The surface this nanobody covers on its target, a DUF2288 domain-containing protein from Gammaproteobacteria, is one helix and the strands and loops beside it. All structures and outcomes here are computed rather than measured, with each effect drawn from a comparison of predicted interfaces.

Target sequence: MTIDNDDTLSIHDKINRETARIPWAELATHFAAGHLITVSSELDLIDVAQALAKDNTAHFQAWIGSGQVMSTSDSQAIEWQADNKELWAVVIKPWILVQPVK

Starting nanobody: QVQLQESGGGLVQAGGSLRLSCAASGTLSSSHVMGWYRQAPGKEREFVAAINNEGVTVYADSVKGRFTISRDNAKNTVYLQMNSLKPEDTAVYYCAVIFVDFIRVSAKHYWGQGTQVTVSS

Co-folded model of the target and the binder:
Amino acid sequence: MTIDNDDTLSIHDKINRETARIPWAELATHFAAGHLITVSSELDLIDVAQALAKDNTAHFQAWIGSGQVMSTSDSQAIEWQADNKELWAVVIKPWILVQPVK
Amino acid sequence: QVQLQESGGGLVQAGGSLRLSCAASGTLSSSHVMGWYRQAPGKEREFVAAINNEGVTVYADSVKGRFTISRDNAKNTVYLQMNSLKPEDTAVYYCAVIFVDFIRVSAKHYWGQGTQVTVSS
């Protein structure tokens, strides 16, 4: 996703507008390509996406280190495929950030 | 190669405080995260807190506001100040040095031996 320069909207607001609720079946090919990143339910998906869009490597290092942000694992994919789990998804190219819908 | 030395665990009454320390040594460490995990009997190891070398901190929801992680980069030492302890905080606490791969969005953990924290009611 490329965030366009729009003088009336913050980056956070643009990302929030572009967040979608998507079943696993529509994400499986992106997982297979290695482009899916899981965001822990303990974090706000939009804040993480904003940090990624702003290239905030310090926060991403800490989140990856804690395991709160990580490449979607095979075990998560198996679990989500079994139920065709609905996920919140936001695209920050080349990545898709996902978080399970409660 | 990373070696971790943990200290500060023990027995404490509910509502009390403890401070854990962990010193890392070895040949590699310039861009790494340090953190604490814990494992209660019969449960999986869970994340507690982490801090990178720029001072950015992250916490598990269960400890926010009660635990504070800090770091002395000159000593390669991480600290966990644990306040308002509850019986559910009882666990073996493991120090970790964590190397982050931004391309694969993954981490490699090097674990300490663990230190027991027991909170009696």
């Amino acid at each position: 996703m490329t965030i366009d320069n729009d003088d009336t909207l913050s980056i956070h607001d643009k990302i929030n507008r572009e967040t979608a609720r998507i079943p696993w079946a529509e994400l499986a090919t992106h997982f297979a390509a290695g482009h899916l990143i899981t965001v822990s339910s303990e974090l706000d998906l939009i804040d993480v996406a904003q940090a990624l869009a702003k290239d905030n490597t310090a926060h991403f290092q800490a989140w990856i280190g804690s395991g709160q942000v990580m490449s979607t694992s095979d075990s998560q994919a198996i679990e989500w495929q079994a139920d065709n789990k609905e996920l919140w998804a936001v695209v920050i190219k080349p990545w898709i950030l996902v978080q399970p819908v409660k | 190669q990373v070696q971790l030395q943990e200290s500060g665990g023990g027995l404490v009454q509910a509502g009390g405080s403890l401070r854990l320390s962990c010193a890392a040594s070895g040949t590699l460490s310039s861009s790494h995260v340090m953190g604490w995990y814990r494992q209660a009997p019969g449960k999986e190891r869970e994340f507690v807190a982490a801090i990178n070398n720029e001072g950015v901190t992250v916490y598990a929801d269960s400890v926010k506001g009660r635990f504070t992680i800090s770091r002395d980069n000159a000593k390669n030492t991480v600290y966990l100040q644990m306040n308002s302890l509850k019986p559910e905080d009882t666990a073996v606490y493991y120090c970790a040095v964590i190397f982050v791969d931004f391309i694969r969005v993954s981490a490699k953990h090097y674990w300490g031996q663990g230190t027991q924290v027991t909170v009696s009611s």

Residues are numbered sequentially along each chain, not by an antibody scheme. The target helix runs from Thr57 to Ser66, and the binder meets it with all three binding loops (CDR1, CDR2 and CDR3) and part of its framework. Every substitution is made in the binder, and each trial is compared with the parent sequence, the best design up to that point.

Trial 1. What do Ser106Thr and His109Tyr, both in CDR3, do to binding?

Result: They strengthen predicted binding. His109 only grazes target Gly65, whereas the longer tyrosine hydrogen-bonds to that residue's backbone. Thr106, like the serine, just brushes target Ile64. Elsewhere, binder Ser31 gains a hydrogen bond to target Gln61, and binder Tyr59 loses one to target Gln68. The tyrosine's reach is a plausible cause, though it is not tested alone. Both substitutions enter the parent sequence.

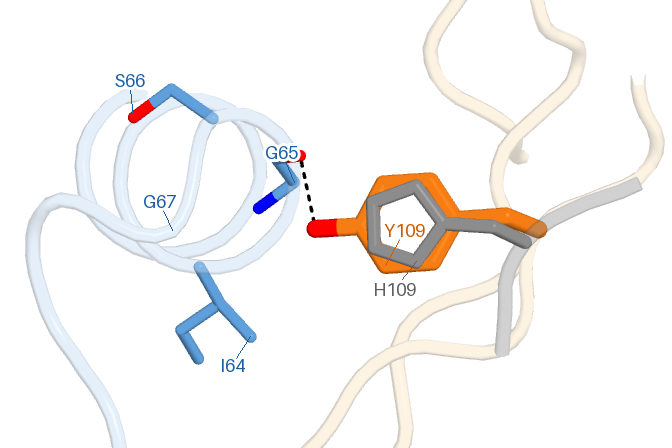
His109Tyr beside target Ile64, Gly65 and Ser66, with the old side chain gray, the new one orange and target residues blue. These views use one predicted model apiece and draw its polar contacts as dashes; the discussion ignores those that don't recur across predictions.

Trial 2. Could you tell me whether His32Asp in CDR1 and Phe102Leu in CDR3 improve affinity?

Result: No, predicted affinity is steady. Asp32 sits more closely against target Gln61 than the histidine does. Leu102 keeps the phenylalanine's contacts with target Phe60 and Gln61 but not Ile64, and binder Ser31 loses its hydrogen bond. A smaller hydrophobic side chain seems tolerable at 102. The parent sequence stays.

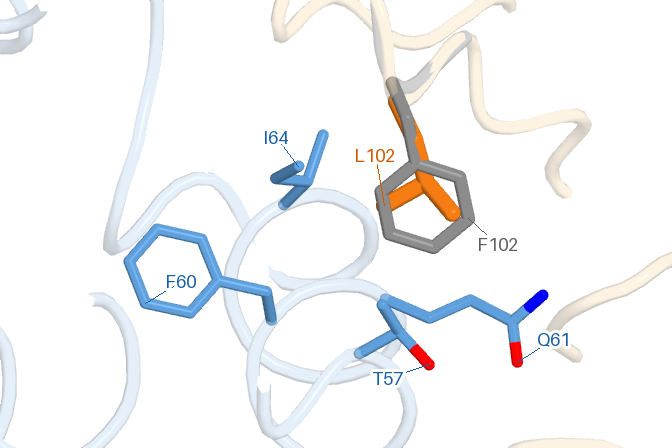
Phe102Leu with target Thr57, Phe60, Gln61 and Ile64.

Trial 3. How do Glu54Asp in CDR2 and Val100Leu in CDR3 look for binding?

Result: Poor; predicted binding deteriorates sharply. In the parent sequence, Glu54 only skims target Ala58, while Val100 rests against target Gln61 and Ile64. The variant cannot be placed reliably, so its contacts offer no explanation, though leucine may be too long for a snug site. Neither substitution is kept.

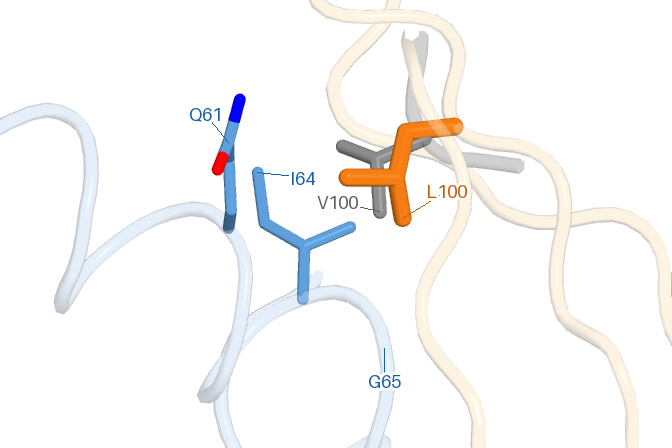
Val100Leu with target Gln61, Ile64 and Gly65.

Trial 4. Are Tyr59Asn in CDR2 and Phe102Asp in CDR3 favourable or unfavourable for binding?

Result: Strongly unfavourable, as modelled. Position 59 stays at the fringe of target Gln68. Asp102 gives up the ring's packing against target Phe60, Gln61 and Ile64, retaining only a faint touch on the last, and hydrogen bonds to target Gln61 and Glu42 disappear elsewhere. Since leucine is tolerated at 102, a short, charged side chain probably suits this largely hydrophobic patch badly. The pair is dropped.

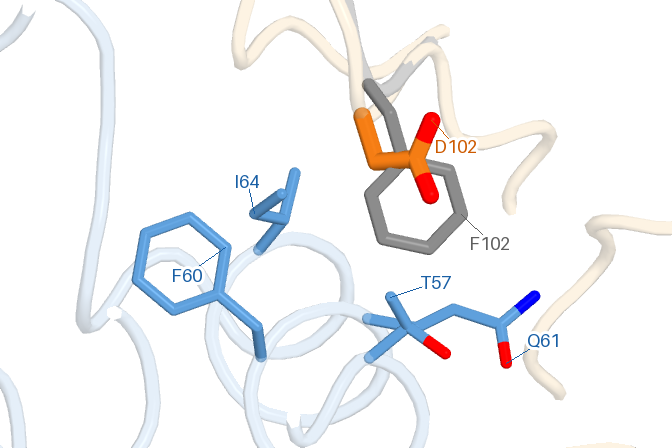
Phe102Asp with target Thr57, Phe60, Gln61 and Ile64.

Trial 5. What happens to binding with Val58Tyr in CDR2 and Thr106Val in CDR3?

Result: It is predicted to weaken greatly. Val58 lies against target Ala62 and Trp63, and Thr106 lightly touches target Ile64, but the variant has no dependable position on the target. Tyrosine might crowd the helix, or the threonine's hydroxyl might matter to its loop. The parent sequence is unchanged.

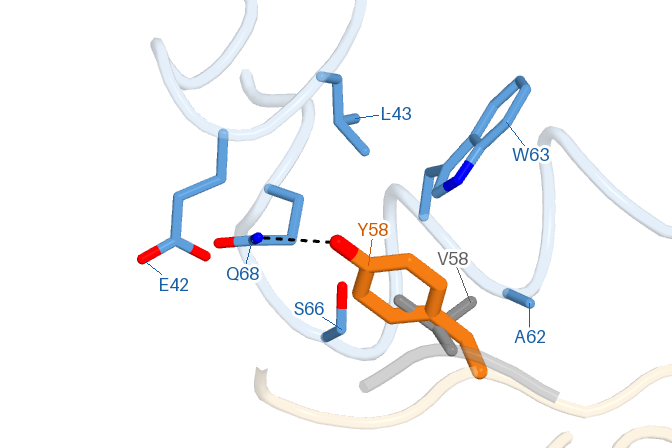
Val58Tyr with target Ala62, Trp63, Ser66 and Gln68.

Trial 6. Would you say that Arg104Tyr and Tyr109Ile, both in CDR3, improve affinity?

Result: No, predicted affinity drops. Tyr104 makes a backbone hydrogen bond to target Ser71, which the arginine only grazes. Ile109, however, has no hydroxyl to offer the backbone of target Gly65 and makes no lasting contact. Packing against target Gln68 and Ser71 is also lost elsewhere. This fits a useful role for Tyr109, and the variant is set aside.

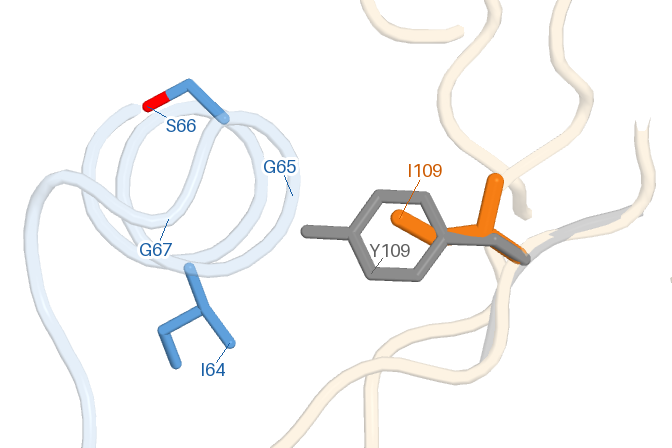
Tyr109Ile with target Ile64, Gly65, Ser66 and Gly67.

Trial 7. How does binding look with Ser31Asn in CDR1 and Ile98Ala in CDR3?

Result: Promising: predicted binding improves. Asn31 loses the serine's hydrogen bond to target Gln61, but the backbone of binder Ser30 forms one instead. Ala98 still meets target Gly65, and binder Tyr109 now packs there too, although some packing against target Trp63 and Ser71 is lost. Glycine has no side chain, so a small partner may let the binder settle closer. Both substitutions are carried forward.

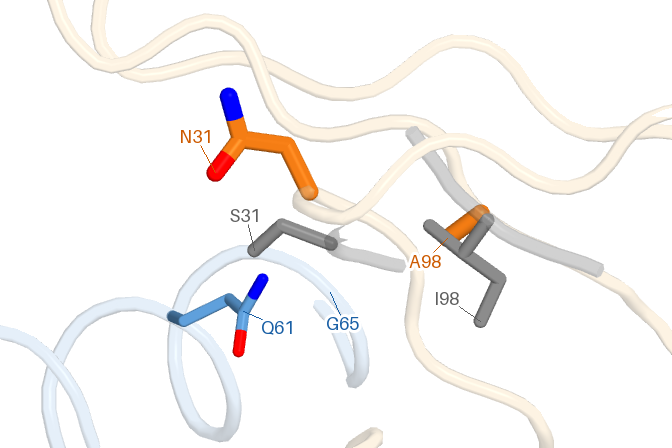
Ile98Ala and Ser31Asn with target Gln61 and Gly65.

Trial 8. Is His32Asp in CDR1, with Arg104Leu in CDR3, favourable or unfavourable?

Result: Neither; the prediction looks neutral. Position 32 remains in marginal contact with target Gln61. Arg104 now bonds to target Ser71 through its backbone, and Leu104 does the same, which may be why the side chain matters little. The parent sequence stands.

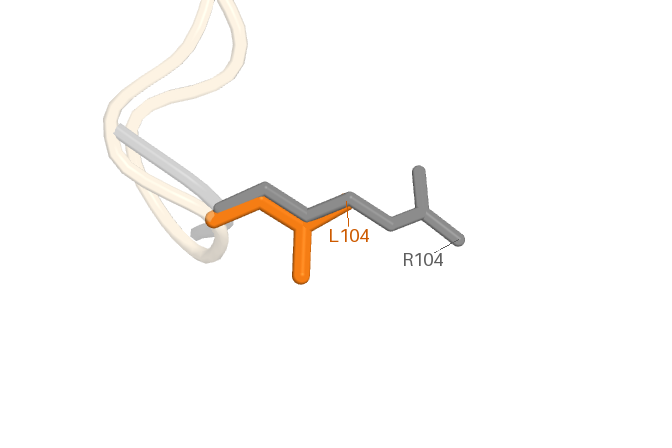
Arg104Leu, with no target residue near enough to be drawn.

Trial 9. What do His32Asp in CDR1 and Asn52Asp in CDR2 do to binding?

Result: They weaken predicted binding severely. Asn52 hydrogen-bonds to target Gln61 and the backbone of target Ala58, whereas Asp52 merely rests against that alanine, and Asp32 has no stable contact. The binder shifts, and its framework Tyr37 trades a bond to target Gly65 for one to Gln61. As His32Asp appears in two neutral pairs, suspicion falls on Asp52, whose carboxylate cannot donate hydrogen bonds as an amide can. Neither is kept.

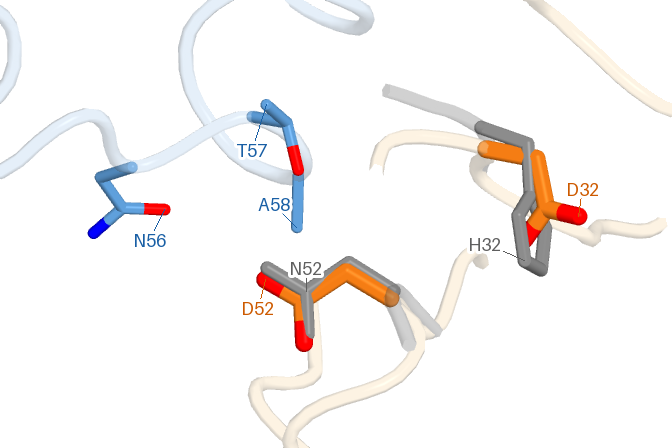
Asn52Asp and His32Asp with target Asn56, Thr57 and Ala58, the old binder laid onto the new pose.

Trial 10. Could you tell me whether Val56Pro and Val58Phe, both in CDR2, improve affinity?

Result: No, predicted affinity drops steeply. Val56 spans target Ala58, His59 and Ala62, but Pro56 holds only the first. Phe58 takes over the other two, where Val58 has only light contacts. Hydrogen bonds around target Gln61 rearrange, and the one to target Glu42 is lost. A rigid proline, a bulky ring or both may distort the fit of CDR2. The pair is discarded.

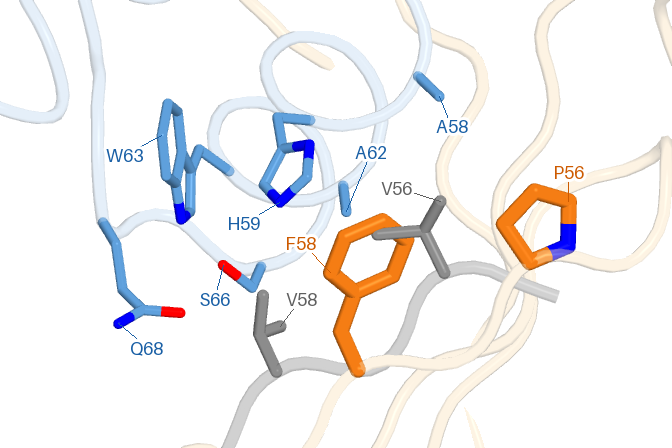
Val58Phe and Val56Pro with target Ala58, His59, Ala62 and Trp63.

Trial 11. How do Asn52Ile in CDR2 and Ile103Arg in CDR3 look for binding?

Result: Promising: modelled binding improves. Ile52 exchanges the asparagine's hydrogen bonds for packing against target Ala58, Gln61 and Ala62, while position 103 just skims target Trp95 before and after. The backbone of binder His32 gains a bond to target Gln61 and binder Phe102 reaches target Thr57, though binder Val56 and Val100 each lose some packing. The alanines' methyl groups plausibly welcome a hydrophobic partner, but Arg103 may contribute too. Both join the parent sequence.

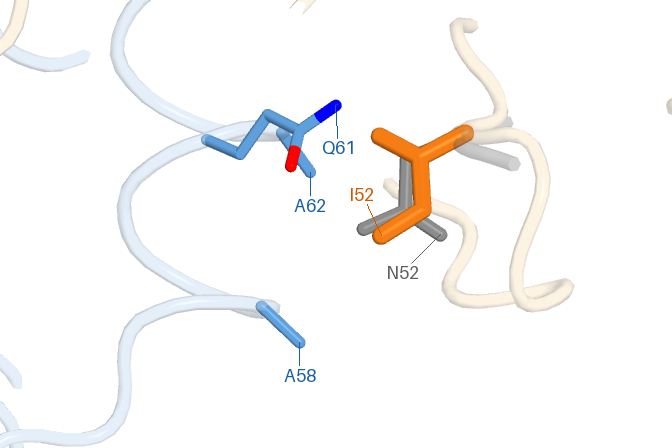
Asn52Ile with target Ala58, Gln61 and Ala62.

Trial 12. Are Asn31Phe in CDR1 and Val105Gly in CDR3 favourable or unfavourable?

Result: Highly unfavourable for predicted binding. Asn31 hardly meets target Gln61, but Val105 nestles among target Ile37, Ile64, Met70 and Trp95 and pairs backbone to backbone with target Ser71. No trustworthy arrangement emerges for the variant. Glycine would empty that hydrophobic pocket and loosen the loop, making it the likelier cause. The parent sequence stays.

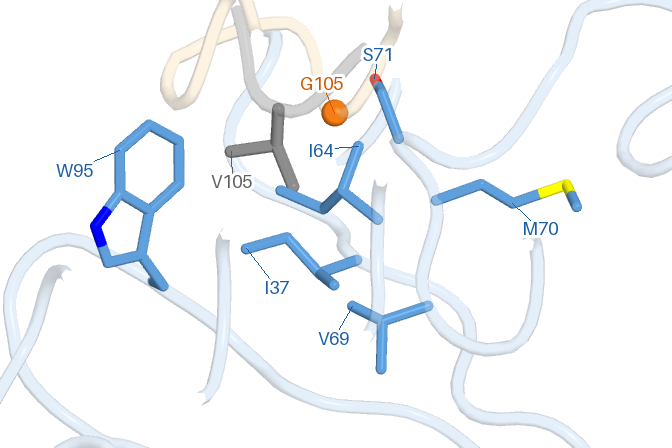
Val105Gly with target Ile37, Ile64, Met70, Ser71 and Trp95.

Trial 13. What is the effect on binding of Ile52Asp in CDR2 and Phe102Ile in CDR3?

Result: Predicted binding becomes much weaker. Asp52 loses the isoleucine's packing and only brushes target Thr57 and Ala58. Ile102 keeps target Thr57 and Phe60 but leaves Gln61 and Ile64 for Asp55 and Asn56. The binder shifts, its Tyr37 again moving from target Gly65 to Gln61. The resemblance to trial 9 suggests that aspartate at 52 is responsible. Neither substitution is retained.

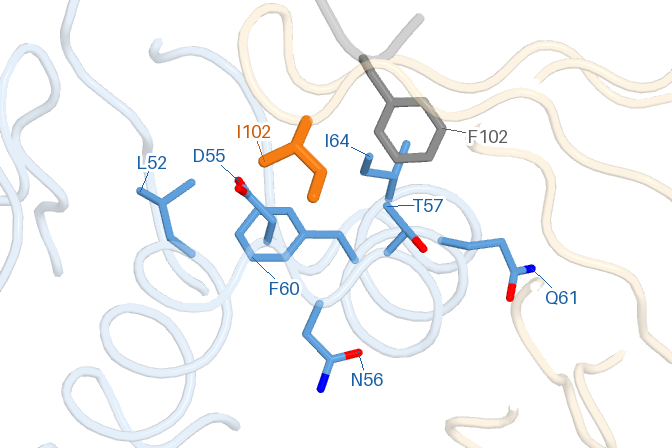
Phe102Ile with target Asp55, Asn56, Thr57, Phe60, Gln61 and Ile64.

Trial 14. Can you say whether Val100Asp and Thr106Ser, both in CDR3, improve affinity?

Result: No, computed affinity falls a long way. Val100 presses against target Ile64, and Thr106 lightly touches target Ile64 and Ser71; the variant's placement is too uncertain to read. Serine at 106 is already present in the starting design, so a charge beside the target's hydrophobic Ile64 is the more probable trouble. The pair is dropped.

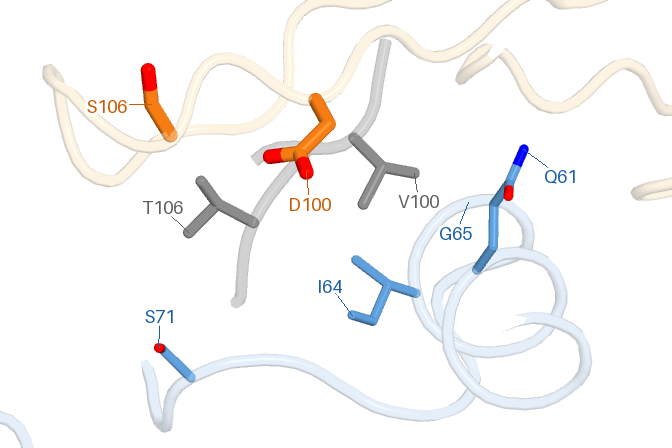
Val100Asp and Thr106Ser with target Gln61, Ile64, Gly65 and Ser71, the variant laid onto the earlier pose.

Trial 15. How does binding look with Val58Ala in CDR2 and Tyr109Arg in CDR3?

Result: Poor; it is expected to deteriorate markedly. Val58 contacts target Ala62, and Tyr109 both packs against and hydrogen-bonds to target Gly65, but neither replacement holds a contact. The binder moves, and its Arg104 loses the bond to target Ser71. Alanine may be too short, and flexible arginine a poor stand-in for a flat ring. The parent sequence is unchanged.

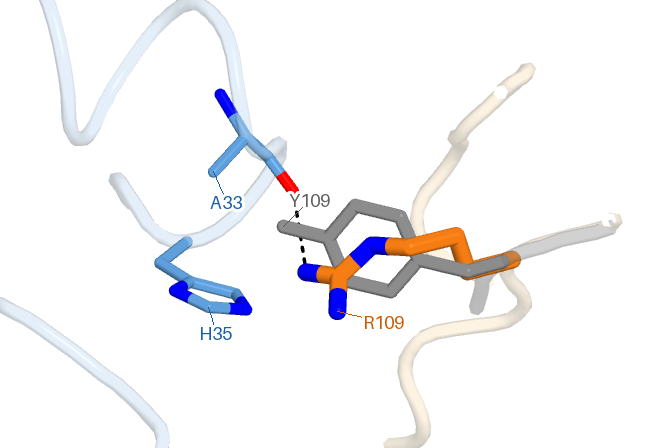
Tyr109Arg with target Ala33 and His35, the old binder laid onto the new pose.

Trial 16. Is Tyr59His in CDR2, with Ala98Tyr in CDR3, favourable or unfavourable?

Result: Very unfavourable, by prediction. Tyr59 only grazes target Gln68, while Ala98 sits directly against target Gly65. The variant finds no convincing position. Both isoleucine and alanine fit at 98, so a tyrosine ring may simply exceed the space available. Neither substitution is kept.

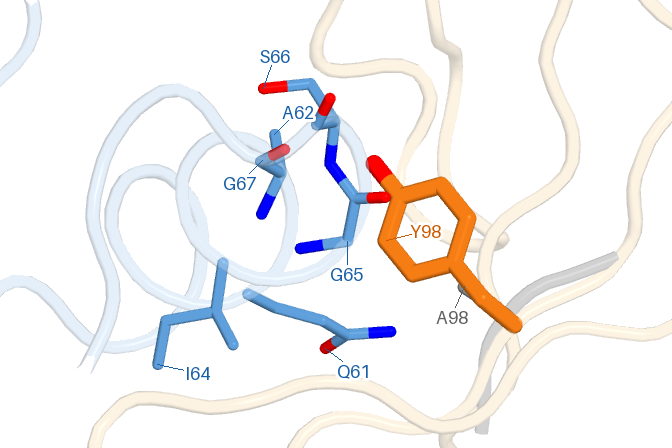
Ala98Tyr with target Gln61, Ile64, Gly65 and Ser66, the variant laid onto the earlier pose.

Trial 17. What do Arg103Leu and Thr106Phe, both in CDR3, do to binding?

Result: They weaken predicted binding greatly. Arg103 only skims target Trp95, as Thr106 does target Ile64 and Ser71, and the variant cannot be positioned with confidence. Such light contacts do not explain so large a loss. The parent sequence stands.

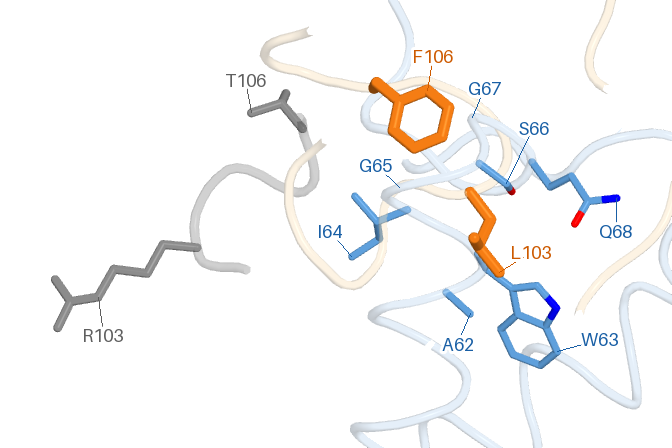
Thr106Phe and Arg103Leu with target Trp63, Ile64 and Gly65, the variant laid onto the earlier pose.

The best design overall comes from trial 11 and carries Ser31Asn, Asn52Ile, Ile98Ala, Ile103Arg, Ser106Thr and His109Tyr. It is predicted to bind far better than the starting nanobody, and its interface is modelled with confidence.

Final sequence: QVQLQESGGGLVQAGGSLRLSCAASGTLSSNHVMGWYRQAPGKEREFVAAIINEGVTVYADSVKGRFTISRDNAKNTVYLQMNSLKPEDTAVYYCAVAFVDFRRVTAKYYWGQGTQVTVSS

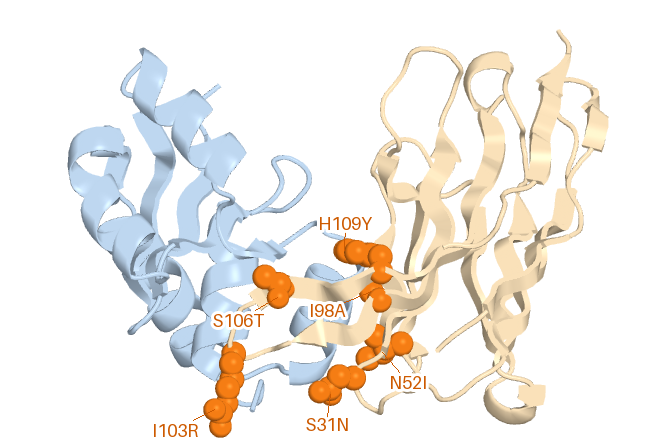
The whole final complex, with the target pale blue, the binder pale orange and side chains that differ from the start as orange spheres.

Because the substitutions come in pairs, the preferences of single positions are inferences. The predictions favour hydrophobic cover from CDR3 around target Ile64: valine at binder position 100, phenylalanine or perhaps leucine at 102, and valine at 105, filling the pocket beside target Met70 and Trp95. In CDR2 they favour isoleucine at 52 and valines at 56 and 58, along target Ala58, His59 and Ala62. Opposite target Gly65 they favour a small alanine at 98 and a tyrosine at 109 that, like binder Tyr37, bonds to the target backbone. The binder's own backbone supplies hydrogen bonds to target Gln61, Ser71 and Glu42, and its side chains at 32 and 104 appear more forgiving.

The predictions argue against aspartate at binder positions 52, 100 and 102, aromatic rings at 58, 98 and 106, leucine at 100, proline at 56, and the removal of Val105 or Tyr109.